The starting design is a nanobody that lies with its CDR2 and adjoining framework along a strand of the target, the lipoyl-binding domain of the succinyltransferase component of Rickettsia felis 2-oxoglutarate dehydrogenase.

Target sequence: SVKIIVPSLGESVTEATIAKWYKKEGDPVKTDELLLEIETEKVTLEVNAPCDGTIGKISKTDGANVAVGEEIGEIN

Starting design: QVQLVESGGGLVQAGGSLRLSCAASGSLSSYATMGWYRQAPGKQRELVAAIIEYPFKAYADSVKGRFTLSRDNAKNTVYLQMNSLKPEDTAVYYCNVKDLREYWGQGTQVTVSS

Numbering is sequential along each chain, not by an antibody scheme. The binder's Pro55, Lys57, Tyr59 and Asp61 make backbone-to-backbone hydrogen bonds with the target's Asn48, Glu46, Thr44 and Lys42 respectively, much like neighbouring strands in a sheet. Binder Tyr54 and Phe56 add packing, and binder Lys64 forms salt bridges with target Glu37 and Glu46. All structures and outcomes here come from computed predictions, not measurements. Every substitution is in the binder, and is judged against the parent sequence, the best design up to that point.

## Trial 1: Y59L

Tyr59 pairs its backbone with target Thr44 and packs against Glu46. Y59L is likely a setback for binding. The variant has no reliable pose, so the cause is uncertain, though this parent may depend on the ring's contact with Glu46.

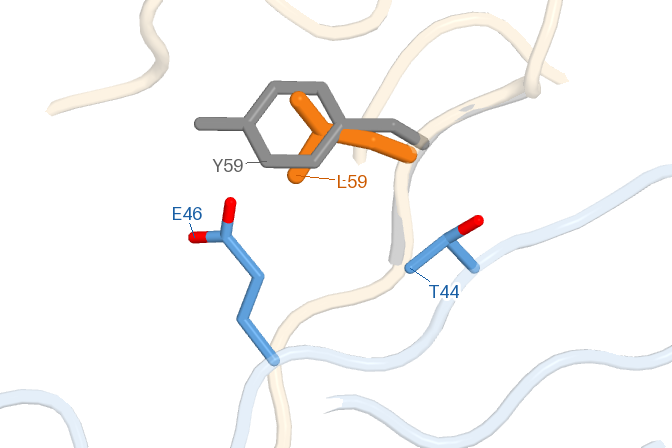
Y59L beside target Thr44 and Glu46, with the old side chain gray, the new one orange and target residues blue. Dashes in these pictures mark polar contacts in a single prediction; only those that persist from model to model count as bonds in the text.

## Trial 2: K57I

Lys57 meets target Glu46 through a backbone hydrogen bond. With K57I, the modelled complex seems about as tightly bound, and the parent stays. Isoleucine keeps that bond, suggesting that the lysine's charge contributes little.

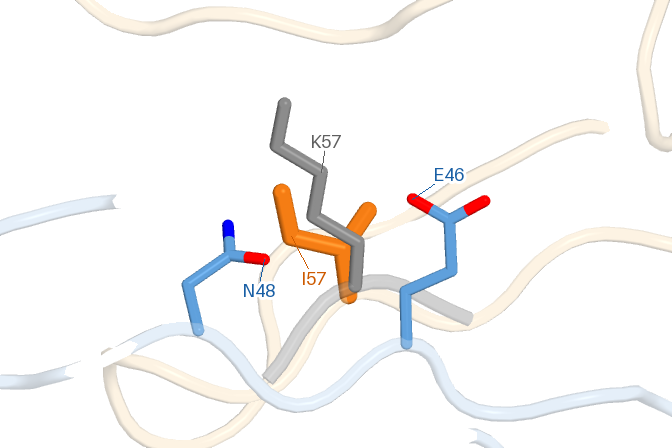
K57I with target Glu46 and Asn48.

## Trial 3: Y54L/F56L/Y59M

Tyr54 rests on target Pro50, Phe56 on Pro7 and Val47, and Tyr59 lies along Thr44 and Glu46. The Y54L/F56L/Y59M variant is predicted to bind far more loosely. It cannot be placed with confidence. Removing three aromatic rings may cost too much packing, but no single substitution can be blamed.

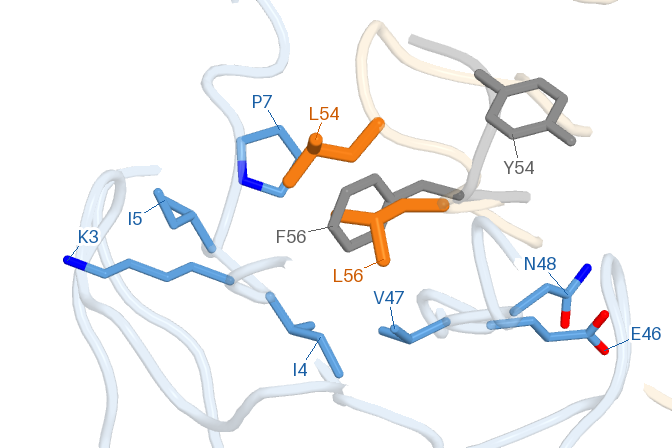
Y54L and F56L near target Ile4, Ile5, Pro7, Val47 and Asn48.

## Trial 4: F56L

Here Phe56, the residue against target Pro7 and Val47, changes alone. The computed outcome of F56L is a loss in binding. No dependable pose emerges. Leucine is also hydrophobic, so the site may want a flat ring more than nonpolar bulk.

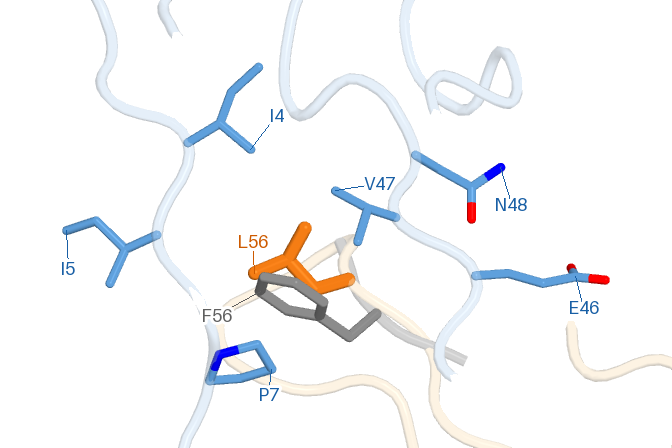
F56L among target Ile4, Ile5, Pro7 and Val47.

## Trial 5: I52W/Y54W/P55S

Ile52 grazes target Leu9, Tyr54 and Pro55 pack on Pro50, and Pro55 also pairs with the Asn48 backbone. Against the parent sequence, I52W/Y54W/P55S is expected to be the weaker binder. Trp52 reaches target Pro7 and Leu45, Trp54 only brushes Asp32, and Ser55 keeps the backbone bond. Both contacts with Pro50 are gone, which may outweigh the new packing.

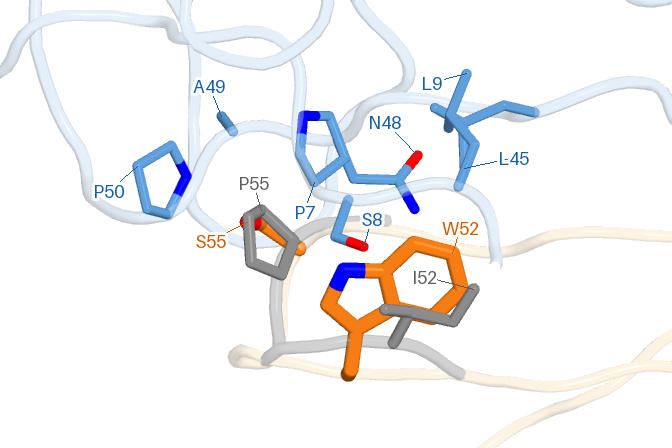
I52W and P55S with target Pro7, Leu9, Leu45, Asn48 and Pro50.

## Trial 6: K57Y

Lys57 still offers only its backbone bond to target Glu46. K57Y is likely a large improvement in predicted binding, and it becomes the parent sequence. Tyr57 keeps the bond and packs on target Asn48, while binder Phe56 gains contact with target Ile5 and Val6. The broad ring may help the whole segment settle against the target.

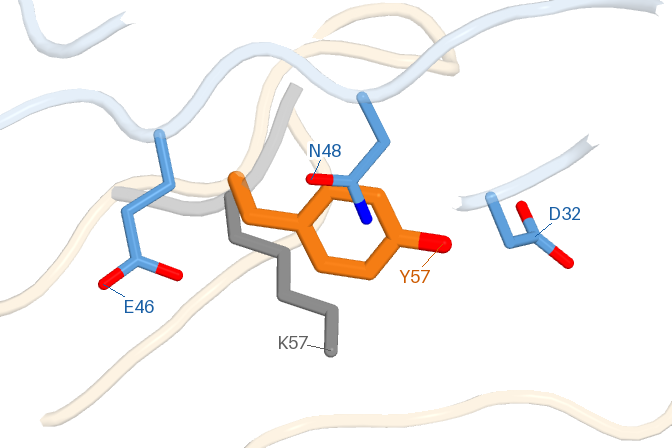
K57Y with target Asp32, Glu46 and Asn48.

## Trial 7: F56H/Y57I/Y59L

Phe56 now packs on target Ile4 through Pro7 and on Val47, Tyr57 lies along Glu46 and Asn48, and Tyr59 along Thr44 and Glu46. With F56H/Y57I/Y59L, the modelled complex seems more tightly bound, and all three carry forward.

His56 retains target Pro7 and Val47 and adds a hydrogen bond to the Asn48 backbone. Ile57 and Leu59 keep their backbone pairing, and Ile57 packs on Glu46, perhaps covering for the lost Tyr59 ring. Binder Tyr54 leaves target Pro50, and the bond from binder Pro55 to Asn48 is no longer backbone-to-backbone. The credit cannot be divided, but leucine at 59, unfavourable in trial 1, is evidently acceptable in this company.

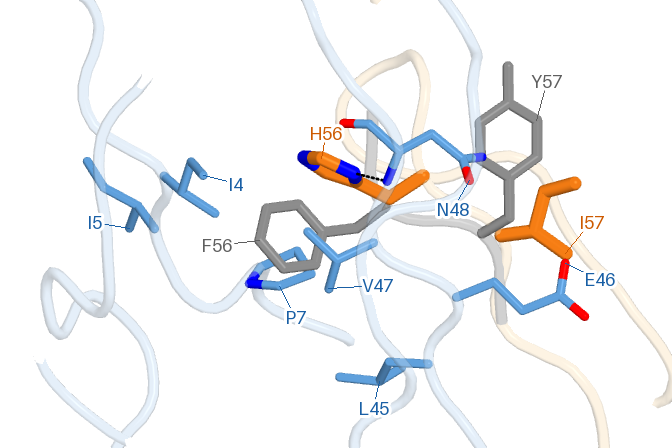
F56H and Y57I with target Pro7, Glu46, Val47 and Asn48.

## Trial 8: P55I

Pro55 packs on target Asn48 and Pro50, and its backbone hydrogen-bonds to Asn48. The P55I variant is predicted to bind more tightly and becomes the parent sequence. Ile55 has the same partners. Binder Leu47 gains target Leu9, while binder Glu53 loses Pro7 and binder Tyr54 loses a hydrogen bond to Asp32. Releasing proline's backbone constraint may let the loop sit better.

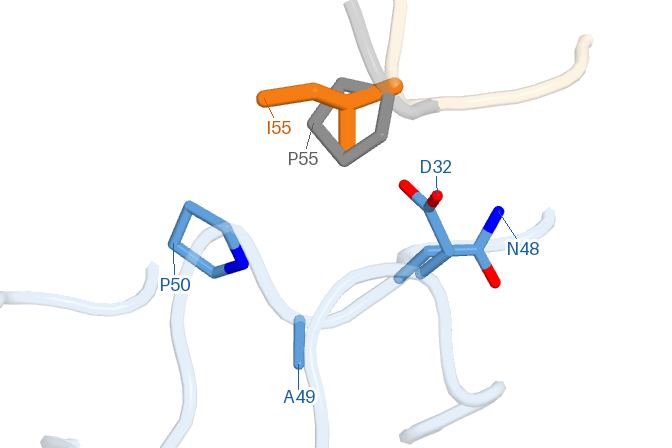
P55I with target Asp32, Asn48, Ala49 and Pro50.

## Trial 9: I55V

Ile55 bonds to target Asn48 and packs on both it and Pro50. I55V makes essentially no change to computed binding, so isoleucine stays. Valine keeps the Asn48 contacts but falls short of Pro50, which appears dispensable in this background.

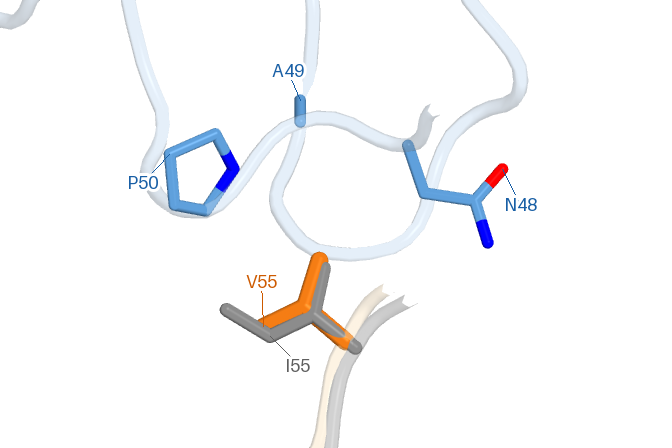
I55V with target Asn48, Ala49 and Pro50.

## Trial 10: I52T

Ile52 now packs against target Pro7 and Leu9. Relative to the parent, I52T is expected to be a far weaker binder. Thr52 holds only Leu9, binder Leu47 loses Leu9, and binder Ile57 stops packing on Glu46. New contacts from binder Tyr37 and Lys98 to target Glu11 and Gly10 do not compensate. A smaller, polar side chain probably suits this nonpolar patch poorly.

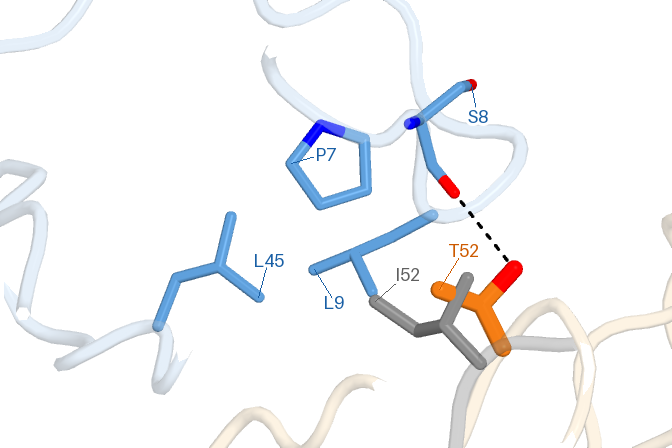
I52T with target Pro7, Ser8, Leu9 and Leu45.

## Trial 11: I57V/A58I/L59F

Ile57 pairs with and packs on target Glu46, Ala58 touches Leu9, and Leu59 pairs with Thr44. I57V/A58I/L59F is likely a large setback for predicted binding. The backbone bonds survive, Phe59 packs on Glu46 in place of Val57, and Ile58 adds target Val43 and Leu45. However, binder Leu47 loses Leu9 and Val43, and binder Ile52 loses Pro7. Bulk at 58 may push these neighbours away, though it is not tested alone here.

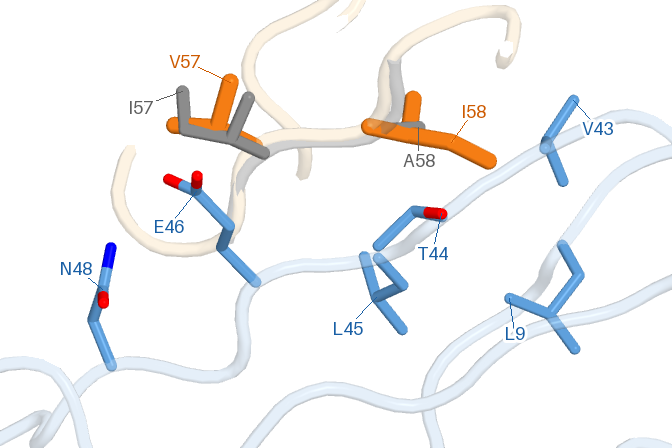
I57V and A58I with target Leu9, Val43, Leu45 and Glu46.

## Trial 12: I52S/I55M/A58V

Ile52 and Ala58 share target Leu9, Ile52 also covers Pro7, and Ile55 sits on Asn48 and Pro50. With I52S/I55M/A58V, the modelled complex seems far more loosely bound. Its pose is unreliable. Serine at 52 echoes the threonine of trial 10, but the other substitutions may contribute.

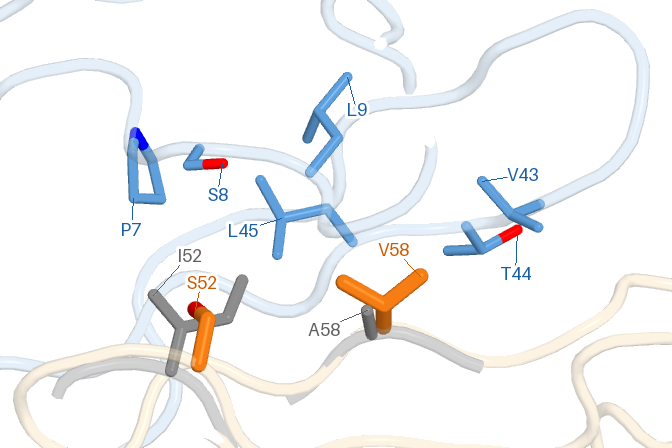
I52S and A58V with target Pro7, Leu9, Val43 and Leu45.

## Trial 13: I55R

Ile55 presents a nonpolar side chain to target Asn48 and Pro50. The I55R variant is predicted to bind much like the parent, which is kept. Arginine preserves those contacts and adds a salt bridge to target Asp32 and a hydrogen bond to the Ala49 backbone. The cost of desolvating the charges may cancel their benefit.

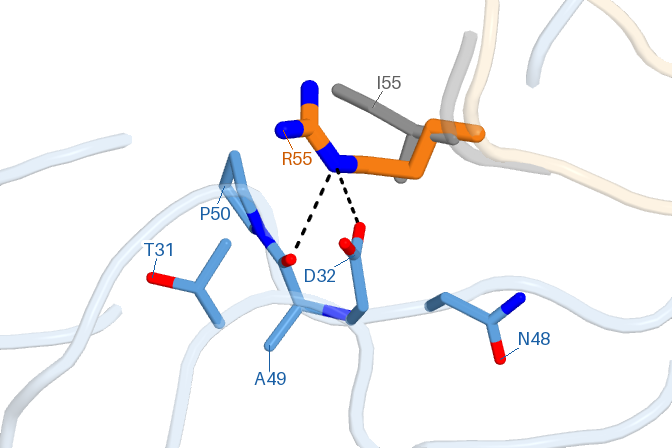
I55R with target Asp32, Asn48, Ala49 and Pro50.

## Trial 14: I52L/I55L/I57P

These isoleucines contact target Pro7 and Leu9, Asn48 and Pro50, and Glu46 respectively. The computed outcome of I52L/I55L/I57P is a large loss in binding, with no trustworthy pose. Proline lacks a backbone NH and could disrupt pairing with Glu46, although the leucines cannot be cleared.

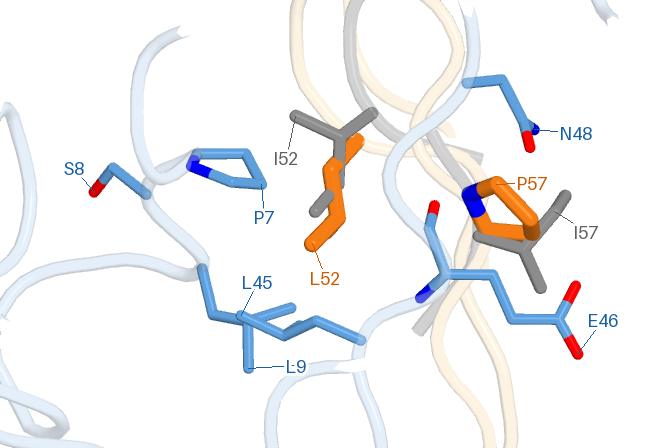
I52L and I57P laid onto the parent's pose, near target Pro7, Leu9, Glu46 and Asn48.

## Trial 15: A58E

Ala58 sets its methyl group against target Leu9. Compared with the parent, A58E is expected to bind far more weakly. No convincing pose is found. Glutamate probably brings both too much bulk and an unpaired charge into a nonpolar space.

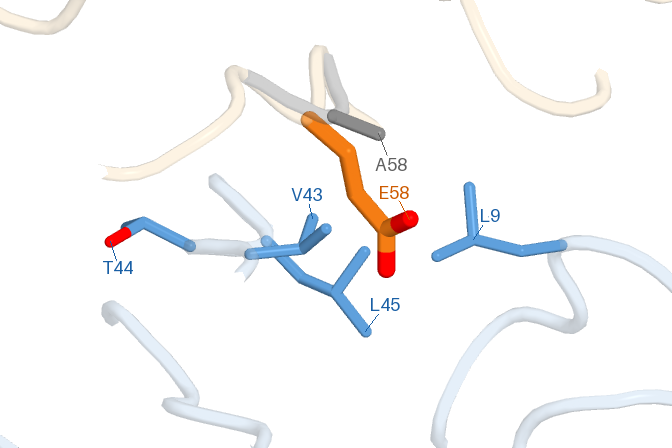
A58E laid onto the parent's pose, near target Leu9, Val43, Thr44 and Leu45.

## Trial 16: I57H

Ile57 meets target Glu46 with both backbone and side chain. I57H is likely a wash for predicted binding, and isoleucine remains. Histidine reproduces both contacts, which suggests some freedom of side chain here.

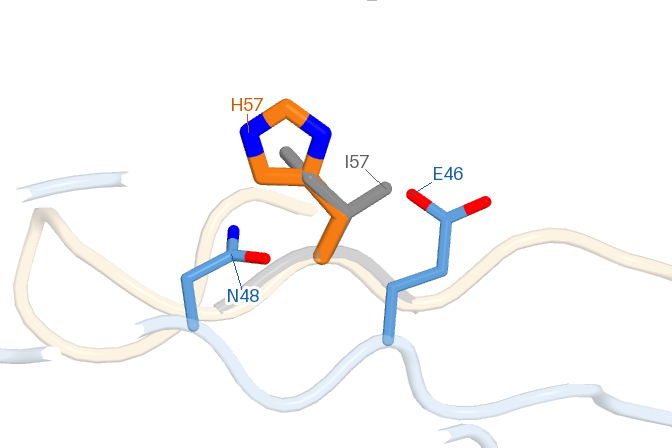
I57H with target Glu46 and Asn48.

## Trial 17: H56L

His56 packs on target Pro7 and Val47 and hydrogen-bonds to the Asn48 backbone. With H56L, the modelled complex seems far more loosely bound, and its pose is uncertain. Leucine has neither a ring nor a polar side-chain group. Since it also falls behind phenylalanine in trial 4, the ring's shape probably matters.

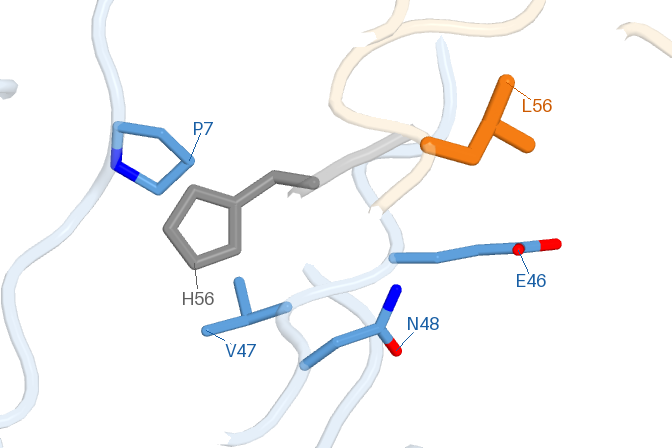
H56L laid onto the parent's pose, near target Pro7, Val47 and Asn48.

## Trial 18: I52P

Ile52 spans target Pro7 and Leu9. The I52P variant is predicted to bind far more loosely and cannot be positioned reliably. Proline may shorten the reach to these residues and distort the CDR2 backbone.

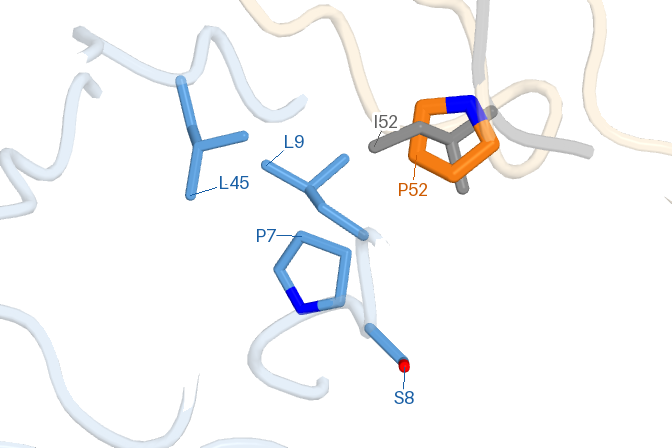
I52P with target Pro7, Ser8, Leu9 and Leu45.

## Trial 19: I52V/A58L/L59F

Ile52 packs on target Pro7 and Leu9, Ala58 on Leu9, and Leu59 pairs with Thr44. The computed outcome of I52V/A58L/L59F is a loss in binding. Val52 merely skims target Pro7, Ser8 and Leu45. Leu58 adds Val43 and Leu45 and Phe59 adds Glu46, but binder Leu47 loses Leu9. As in trial 11, new contacts may come at the expense of existing packing.

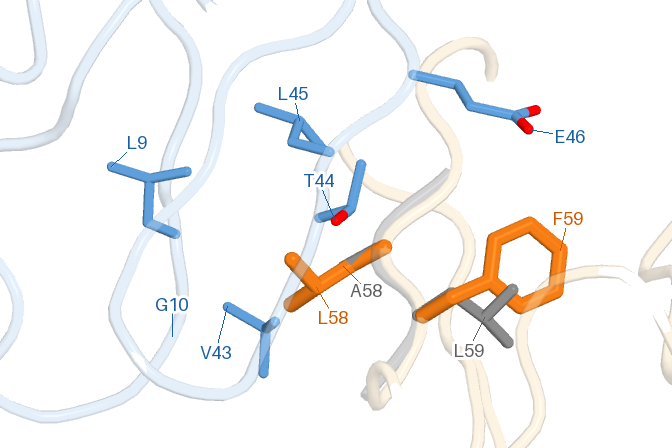
A58L and L59F with target Leu9, Val43, Thr44, Leu45 and Glu46.

## What the target wants

The best design is the parent established in trial 8, which differs from the start by P55I/F56H/K57I/Y59L. It has a confidently modelled interface and is predicted to bind far better than the starting design.

Final design: QVQLVESGGGLVQAGGSLRLSCAASGSLSSYATMGWYRQAPGKQRELVAAIIEYIHIALADSVKGRFTLSRDNAKNTVYLQMNSLKPEDTAVYYCNVKDLREYWGQGTQVTVSS

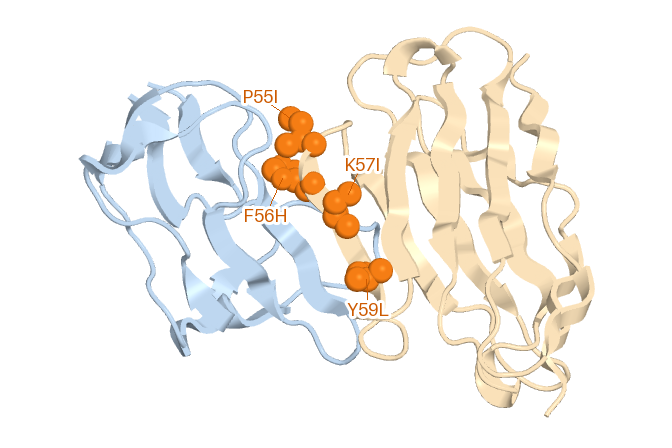
The whole final complex, with the target pale blue, the binder pale orange and side chains that differ from the start as orange spheres.

The predictions favor a binder that follows the target's strand, with backbone bonds from binder positions 55, 57, 59 and 61 to target Asn48, Glu46, Thr44 and Lys42. Binder Asp61 also hydrogen-bonds to Thr44, despite lying near the like-charged Glu39, and binder Lys64 forms a salt bridge with Glu37. Neither is varied in these trials.

Beside that strand, the predictions favor close nonpolar packing on target Pro7, Leu9 and Val43, supplied by binder Leu47, Ile52 and Ala58. Every variant that replaces Ile52 or enlarges Ala58 fares worse, though many carry other substitutions. Position 56 appears to need a flat ring against target Pro7 and Val47, with histidine also offering a hydrogen bond.

There is more latitude elsewhere. Isoleucine, valine and arginine perform alike at 55, and ahead of proline. Isoleucine and histidine are equivalent at 57, where tyrosine gives a large gain in the starting background, and leucine suits 59 only in context. The predictions argue against leucine at 56, threonine or proline at 52, and charge or bulk at 58, and they give reason to be wary of proline at 57.